Mutations in a minibinder for a response regulatory domain-containing protein

The target was a response regulatory domain-containing protein with this sequence: MIQQQTVLIIDDDADDRLFLTEAITDVVPGSRTHSCNSGIEALDLLSKKKIALPDFIFLDLNMPKMNGKECLVELKKLLRQTLTRIIIMSTSDMKRDIDDALKLGAHLFLTKPGTYTELCNHVKKIFYCNPAPLSFDLK

The starting minibinder was: GIDISEENEKEDIEQYLSEEALLKRLEELGYSREEFIEELKEKRDQAKELIDNQPPYRAIYIAAYNAYDKVIKELQ

Here is the predicted structure of the unmutated complex.
Amino acid sequence: MIQQQTVLIIDDDADDRLFLTEAITDVVPGSRTHSCNSGIEALDLLSKKKIALPDFIFLDLNMPKMNGKECLVELKKLLRQTLTRIIIMSTSDMKRDIDDALKLGAHLFLTKPGTYTELCNHVKKIFYCNPAPLSFDLK
Amino acid sequence: GIDISEENEKEDIEQYLSEEALLKRLEELGYSREEFIEELKEKRDQAKELIDNQPPYRAIYIAAYNAYDKVIKELQ
């Protein structure tokens, strides 16, 4: 049984945001998914607490204005001492790009899959194989 | 594929479950001290069960178990 999860998607591509939102909704019914088209918008939402603290952030690396690596660094500062997991999404499967992202503080790196079925399988692994017993319920 | 950083997970677990962080959460979550200790024990026991039942995340659940157990002992 999966508790209600809050998810933030940060990607400037509307089709990619919809694709991932649909996959998360299918795999984790009852999740609350928010999306942003930029890192600046995401940091504003989080710093001003306009949304509940996400359990997961899916962050695209290739965005205009504030690139994904810059956004990742700022997110780690903001979310220090939380269990929010930052998942980098990228079309790259290069070891250098993966290693760079993980070294900057990402918890996971997901190379963007080519099919919806493959995306759903990865989302399933991310949500169901997580250390879920770390969160506390509010009284 | 998915590539995971166990080190980032362990660091976040240790910060999240530090005594300072847990004392702050005790006040924020509305638990009494006794209720909070009981909840920590439940989370520790859940982590222990998952150590053997979730092999890809074994090291992460061991870290969680140890962090909970340490703080339970300090709060008692």

No experimental measurements were used, and all structures and binding effects are computational predictions.

The first design carried p.Arg25Phe in the binder's second helix, where arginine had hydrogen-bonded to the backbone of target Gln81 and rested against target Phe136. Predicted affinity was lower, and the starting design remained the parent. No reliable binding arrangement emerged. Phenylalanine cannot donate a side-chain hydrogen bond, which may explain the loss.

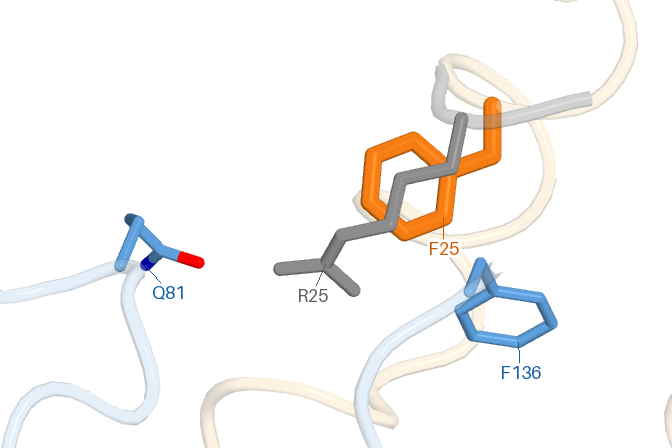
The p.Arg25Phe site, with the old side chain in gray, the new one in orange, and target Gln81 and Phe136 in blue. Here and below, any dashes link polar atoms that lie close in one sampled model; the text goes by what most predictions agree on, which may be fewer bonds.

In the first helix, p.Leu17Ile replaced a leucine that only grazed target Leu134. The result was a large predicted loss. The binder's placement became uncertain, and although β-branched isoleucine suits helices less well, so faint a contact did not explain the effect.

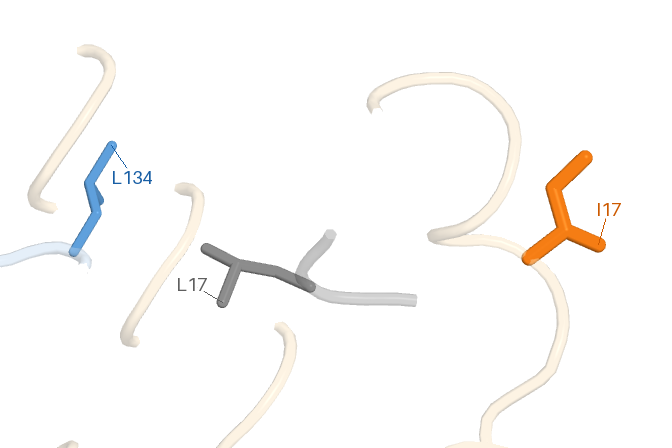
The p.Leu17Ile mutation overlaid on the parent, with target Leu134.

The mutation p.Ile2Phe lay in the binder's short strand, where isoleucine had touched target His122, Lys125 and Ile126. It was predicted to improve binding, and this design became the parent. Phenylalanine kept those helix contacts and also reached Leu108 on a target strand, suggesting that the larger ring better filled the space between them. Elsewhere, binder Gly1 and Tyr57 gained hydrogen bonds to target Thr111 and the Lys125 backbone, respectively.

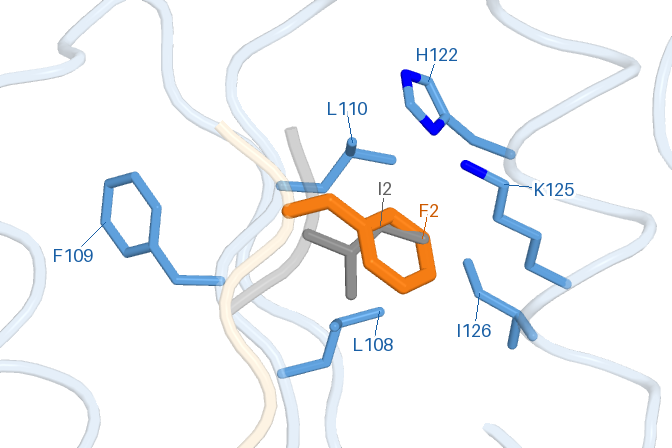
The p.Ile2Phe site among target Leu108, His122, Lys125 and Ile126.

Next, p.Asn8Trp replaced a first-helix asparagine that lay against target Gly105 and hydrogen-bonded to the backbone of target Leu102 and Ala106. Predicted affinity was far lower. The complex could not be modelled with confidence, probably because a bulky indole could not reproduce the small amide's close fit to the backbone.

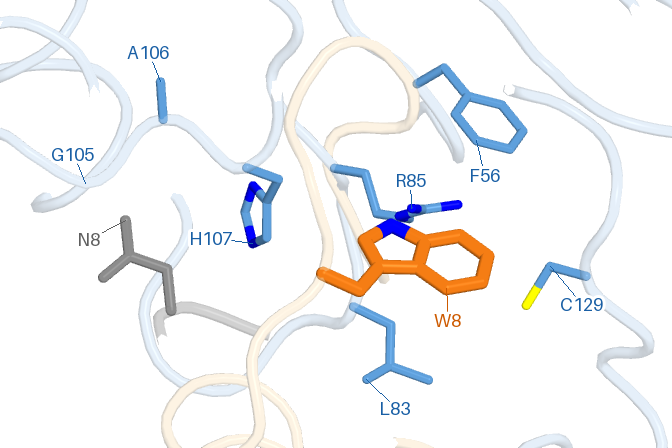
An overlay of p.Asn8Trp on the parent, with target Gly105, Ala106 and His107.

With p.Phe2Asn, an amide replaced the strand's ring, which had contacted target Leu108, His122, Lys125 and Ile126. This was predicted to weaken binding greatly. No dependable structure resulted, but a short polar side chain seemed a poor cover for this largely nonpolar patch.

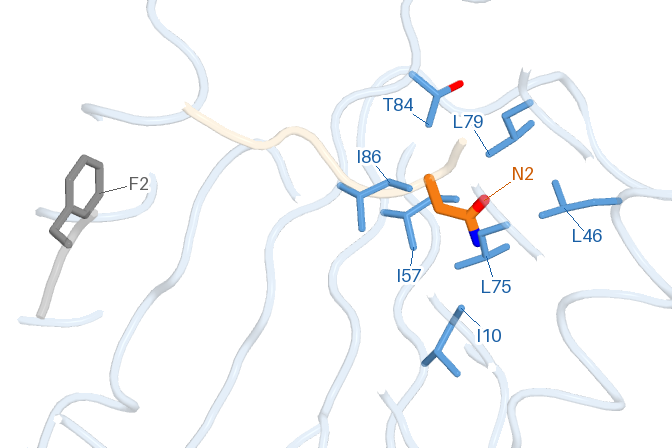
The p.Phe2Asn variant superimposed on the parent, with target Ile57, Leu75, Leu79 and Ile86 among the residues drawn.

One design combined p.Ile13Met and p.Tyr16Val in the first helix with p.Tyr68Leu in the fourth. Ile13 had touched target Leu134, Tyr16 had covered target Thr82 and Leu83, and Tyr68 had met target Phe136 while hydrogen-bonding to the Pro133 backbone. A large predicted loss followed, with no clear binding mode. Removing the aromatic rings may have left gaps, although no single mutation could be blamed.

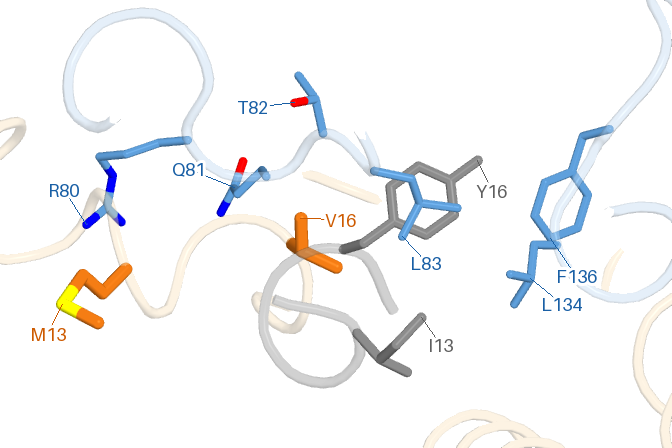
The p.Tyr16Val and p.Ile13Met mutations overlaid on the parent, with target Thr82, Leu83 and Leu134.

In the first helix, p.Asp12Leu removed a carboxylate that had formed a salt bridge with target Lys76 and a hydrogen bond with target His107. It was predicted to impair binding severely. The new contacts were uncertain. Leucine can make neither polar interaction, and apparently nothing in this design compensated.

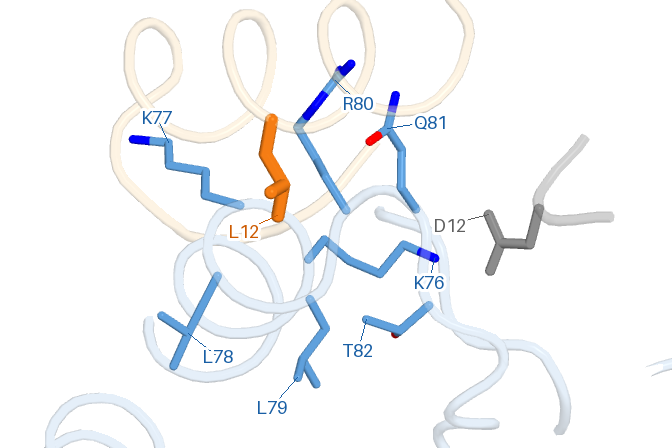
An overlay of p.Asp12Leu on the parent, with target Lys76 through Thr82.

The pair p.Phe2Tyr and p.Tyr61Leu altered the strand residue beside target Leu108 and Ile126, and a fourth-helix tyrosine that touched target Pro133 and hydrogen-bonded to the Asn130 backbone. Predicted affinity was much lower, and the binder could not be placed reliably. Burying a hydroxyl at position 2, losing one at position 61, or both could have been responsible.

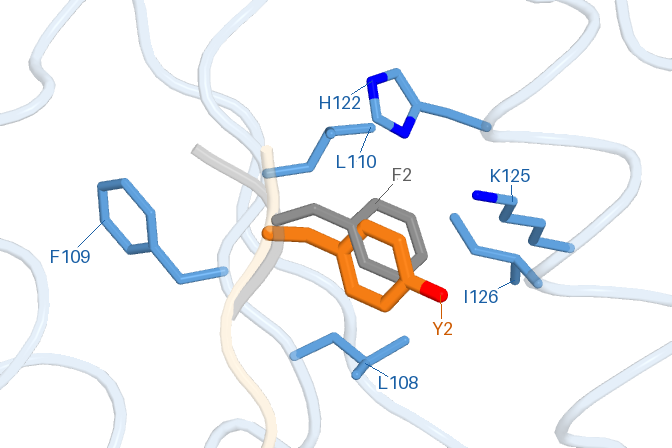
The p.Phe2Tyr site with target Leu108, Leu110, His122 and Ile126.

Another design joined p.Arg25Phe to p.Ala47Leu in the third helix. In the parent, Arg25 leaned on target Phe136 and Ala47 just reached target Pro133. The predicted loss was large, and the bound geometry was unresolved. Leucine may have crowded the proline, but p.Arg25Phe had already been unfavorable alone in the starting design.

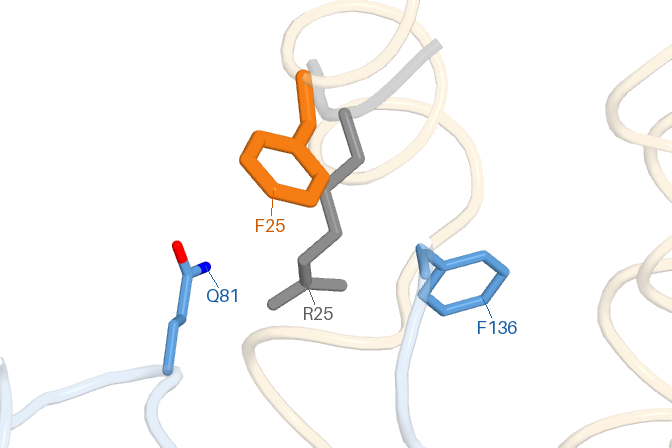
The p.Arg25Phe mutation superimposed on the parent, with target Gln81 and Phe136.

The third-helix mutation p.Leu40Lys changed one of the residues surrounding target Phe136. It was predicted to weaken binding sharply. No convincing complex was obtained, plausibly because a charge was costly within this hydrophobic cluster.

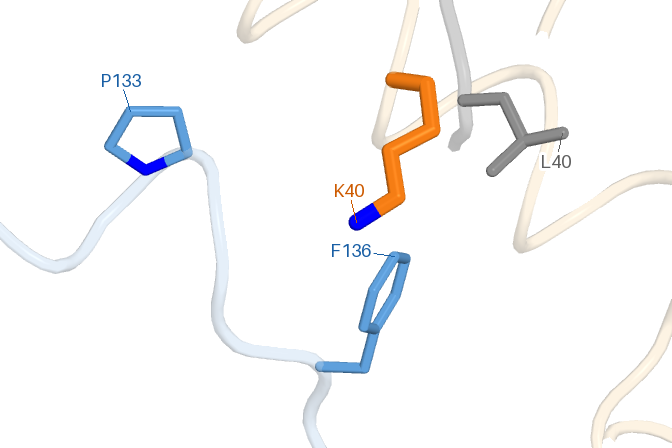
An overlay of p.Leu40Lys on the parent, with target Pro133 and Phe136.

The adjacent mutations p.Tyr16Ile and p.Leu17Phe replaced the first-helix tyrosine on target Thr82 and Leu83 and the leucine that brushed target Leu134 and Phe136. Predicted affinity was far lower, with no trustworthy placement. As in earlier designs, a β-branched residue at position 16 or a changed shape at position 17 may have disturbed packing, but the effects were not separated.

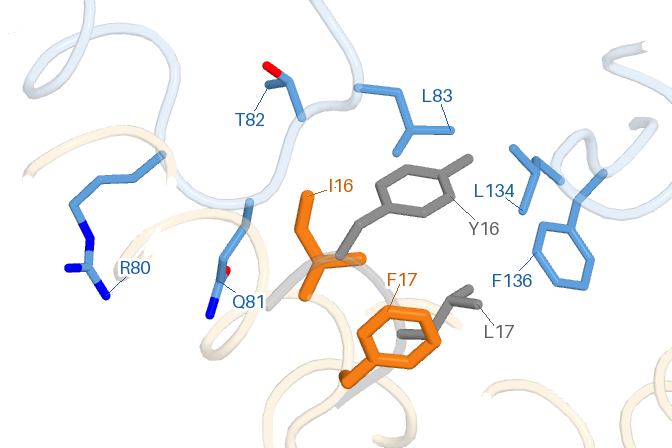
The p.Tyr16Ile and p.Leu17Phe mutations overlaid on the parent, with target Thr82, Leu83, Leu134 and Phe136.

Together, p.Ile13Val and p.Tyr68Trp shortened the side chain against target Leu134 and enlarged the one that engaged target Phe136 and the Pro133 backbone. They produced a large predicted loss and left the interface undefined. Valine may have reached too little of the leucine, or tryptophan may have been unable to replace the tyrosine's hydrogen bond.

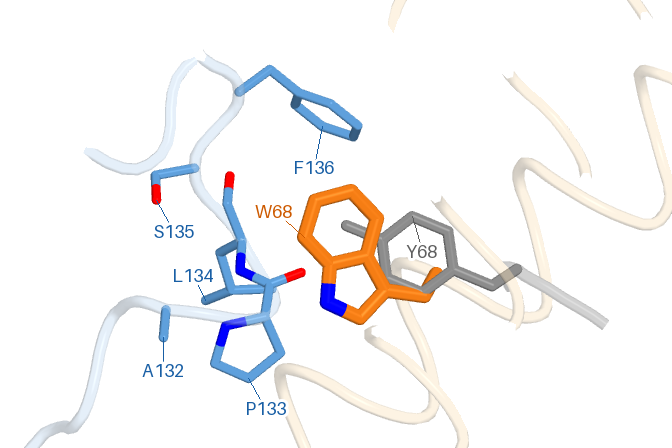
The p.Tyr68Trp mutation superimposed on the parent, with target Ala132 through Phe136.

The next design paired p.Ala47Lys, at the edge of target Pro133, with p.Pro56Ala, at a binder loop position without a persistent target contact. It was predicted to impair binding greatly. No reliable complex emerged, and the parent's sparse contacts offered little explanation. Crowding at position 47 and a looser loop were both possible.

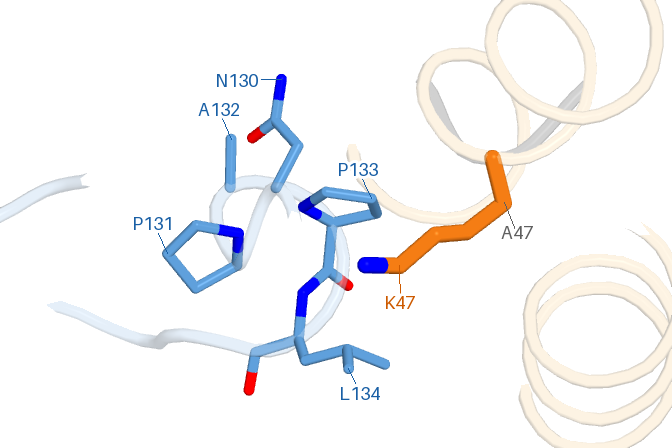
An overlay of p.Ala47Lys on the parent, with target Asn130 through Leu134.

With p.Glu9Asp, a first-helix side chain was shortened by a methylene group. Glutamate had lain along target Arg85 and His107 and formed a salt bridge with the arginine. Predicted affinity was much lower. Aspartate kept the salt bridge but lost the packing, while binder Arg25, Lys43 and Gln46 lost contacts with target Phe136, Ala132 and Pro133, respectively. Reach therefore appeared to matter more than charge alone.

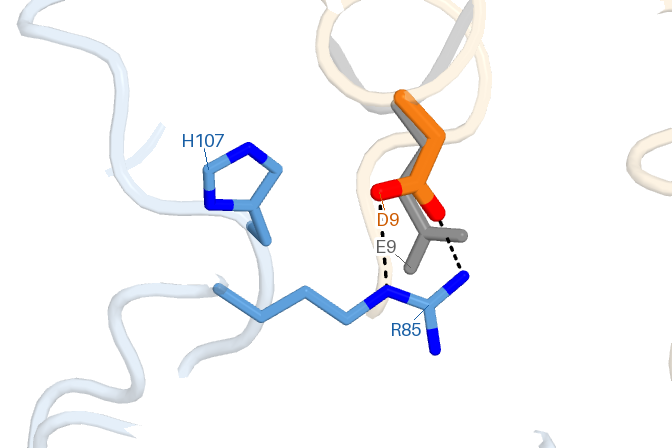
The p.Glu9Asp site with target Arg85 and His107.

Also in the first helix, p.Asp12Leu was combined with p.Gln15Glu. Asp12 had made polar contacts with target Lys76 and His107, and Gln15 had touched target Gln81. The pair was predicted to strengthen binding and was carried forward with Phe2. Leu12 settled against target Leu83 and His107. Glu15 lay along target Arg80 and Gln81, forming a salt bridge with the former and a hydrogen bond to the latter's backbone. Binder Asn8 also gained contact with target His107, and binder Tyr57 with target Arg85 and the Ile126 backbone. Since p.Asp12Leu alone had caused a large predicted loss in the same parent, Glu15 made the difference, perhaps by supplying a replacement charge pair that let leucine pack. It was not tried without Leu12.

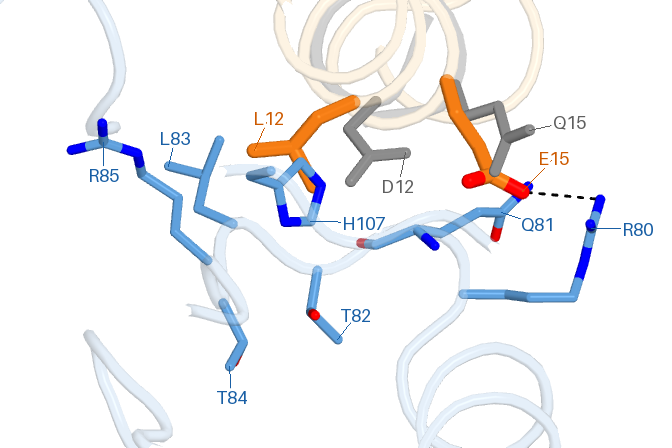
The p.Asp12Leu and p.Gln15Glu sites with target Arg80, Gln81, Leu83 and His107.

The mutations p.Asn8Glu and p.Glu15Asn then changed the amide bonded to the backbone of target Leu102 and Ala106 and the carboxylate paired with target Arg80. The predicted loss was large, and no binding mode was well supported. Either could have contributed, since a carboxylate cannot donate hydrogen bonds at position 8, and asparagine lacks glutamate's charge and length at position 15.

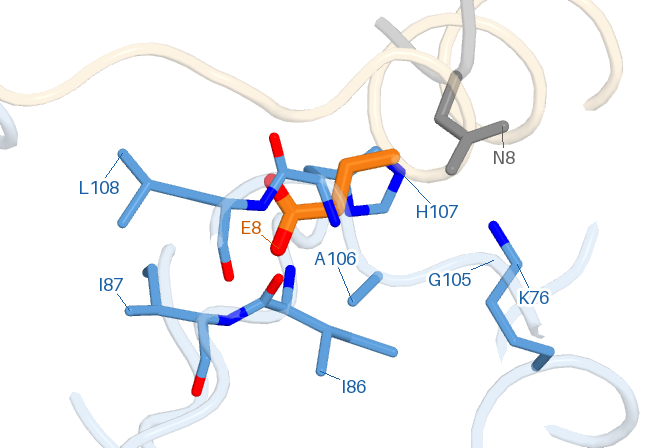
The p.Asn8Glu mutation overlaid on the parent, with target Gly105, Ala106 and His107.

Another design brought together p.Asp3Tyr in the strand, p.Glu9Gln in the first helix and p.Pro56Leu in a loop. Asp3 had touched target Ile98 and paired with the Phe109 backbone, Glu9 had engaged target Arg85 and His107, and Pro56 had no steady partner. Predicted affinity was higher, and all three were kept. Tyr3 preserved the earlier contacts and added packing against target Phe109. Gln9 gave up the salt bridge but stayed on target His107, and Leu56 reached target Lys125. Binder Phe2, Tyr31 and Gln54 gained contacts with target Leu110, Phe136 and Cys129, respectively, while binder Tyr57 lost its contact with target Arg85 and its hydrogen bond to the Tyr128 backbone. Broader packing probably outweighed these losses, although no mutation could be credited individually.

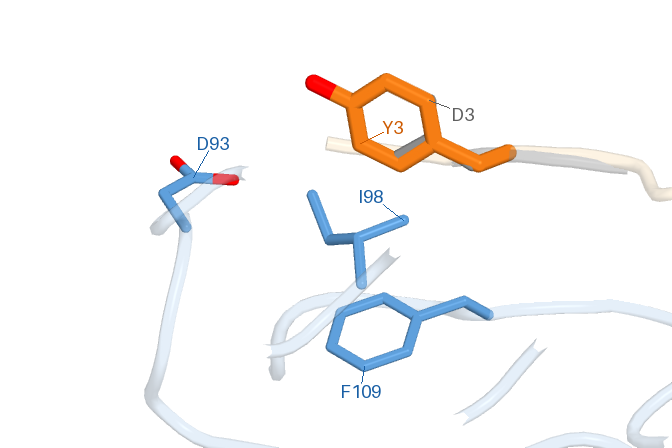
The p.Asp3Tyr site with target Asp93, Ile98 and Phe109.

This design was the best overall, with a confidently modelled interface and far higher predicted affinity than the start. It carried p.Ile2Phe, p.Asp3Tyr, p.Glu9Gln, p.Asp12Leu, p.Gln15Glu and p.Pro56Leu.

Its sequence was: GFYISEENQKELIEEYLSEEALLKRLEELGYSREEFIEELKEKRDQAKELIDNQPLYRAIYIAAYNAYDKVIKELQ

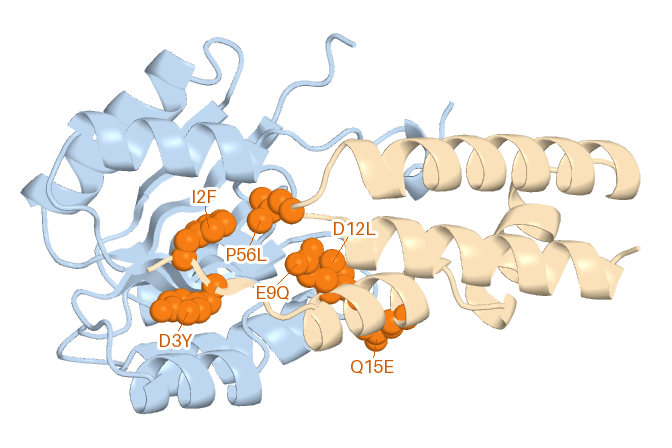
The final complex, with the target in pale blue, the binder in pale orange and side chains that differ from the start as orange spheres.

The predictions favored a binder strand paired with the target backbone at His107, Phe109 and Thr111, with phenylalanine at binder position 2 against target Leu108, Leu110, His122 and Ile126. Along the first helix, they favored a small hydrogen-bond donor at position 8, enough length at position 9 to reach target His107, and leucine at position 12 only when accompanied by glutamate at position 15, facing target Arg80. Binder Tyr3, Gln9 and Leu56 were supported as a set.

Around target Pro133, Leu134 and Phe136, the predictions favored keeping a hydrophobic cradle that included binder Ile13, Leu17 and Leu40, with Arg25 alongside. Evidence from combined mutations also suggested keeping a small residue at position 47, the backbone-binding tyrosines at positions 61 and 68, and Tyr16 over target Thr82 and Leu83. The changes to avoid, on these predictions, were a small polar residue at position 2, bulk at position 8, shortening at position 9, charge at position 40, and removal of a polar anchor without a compensating contact.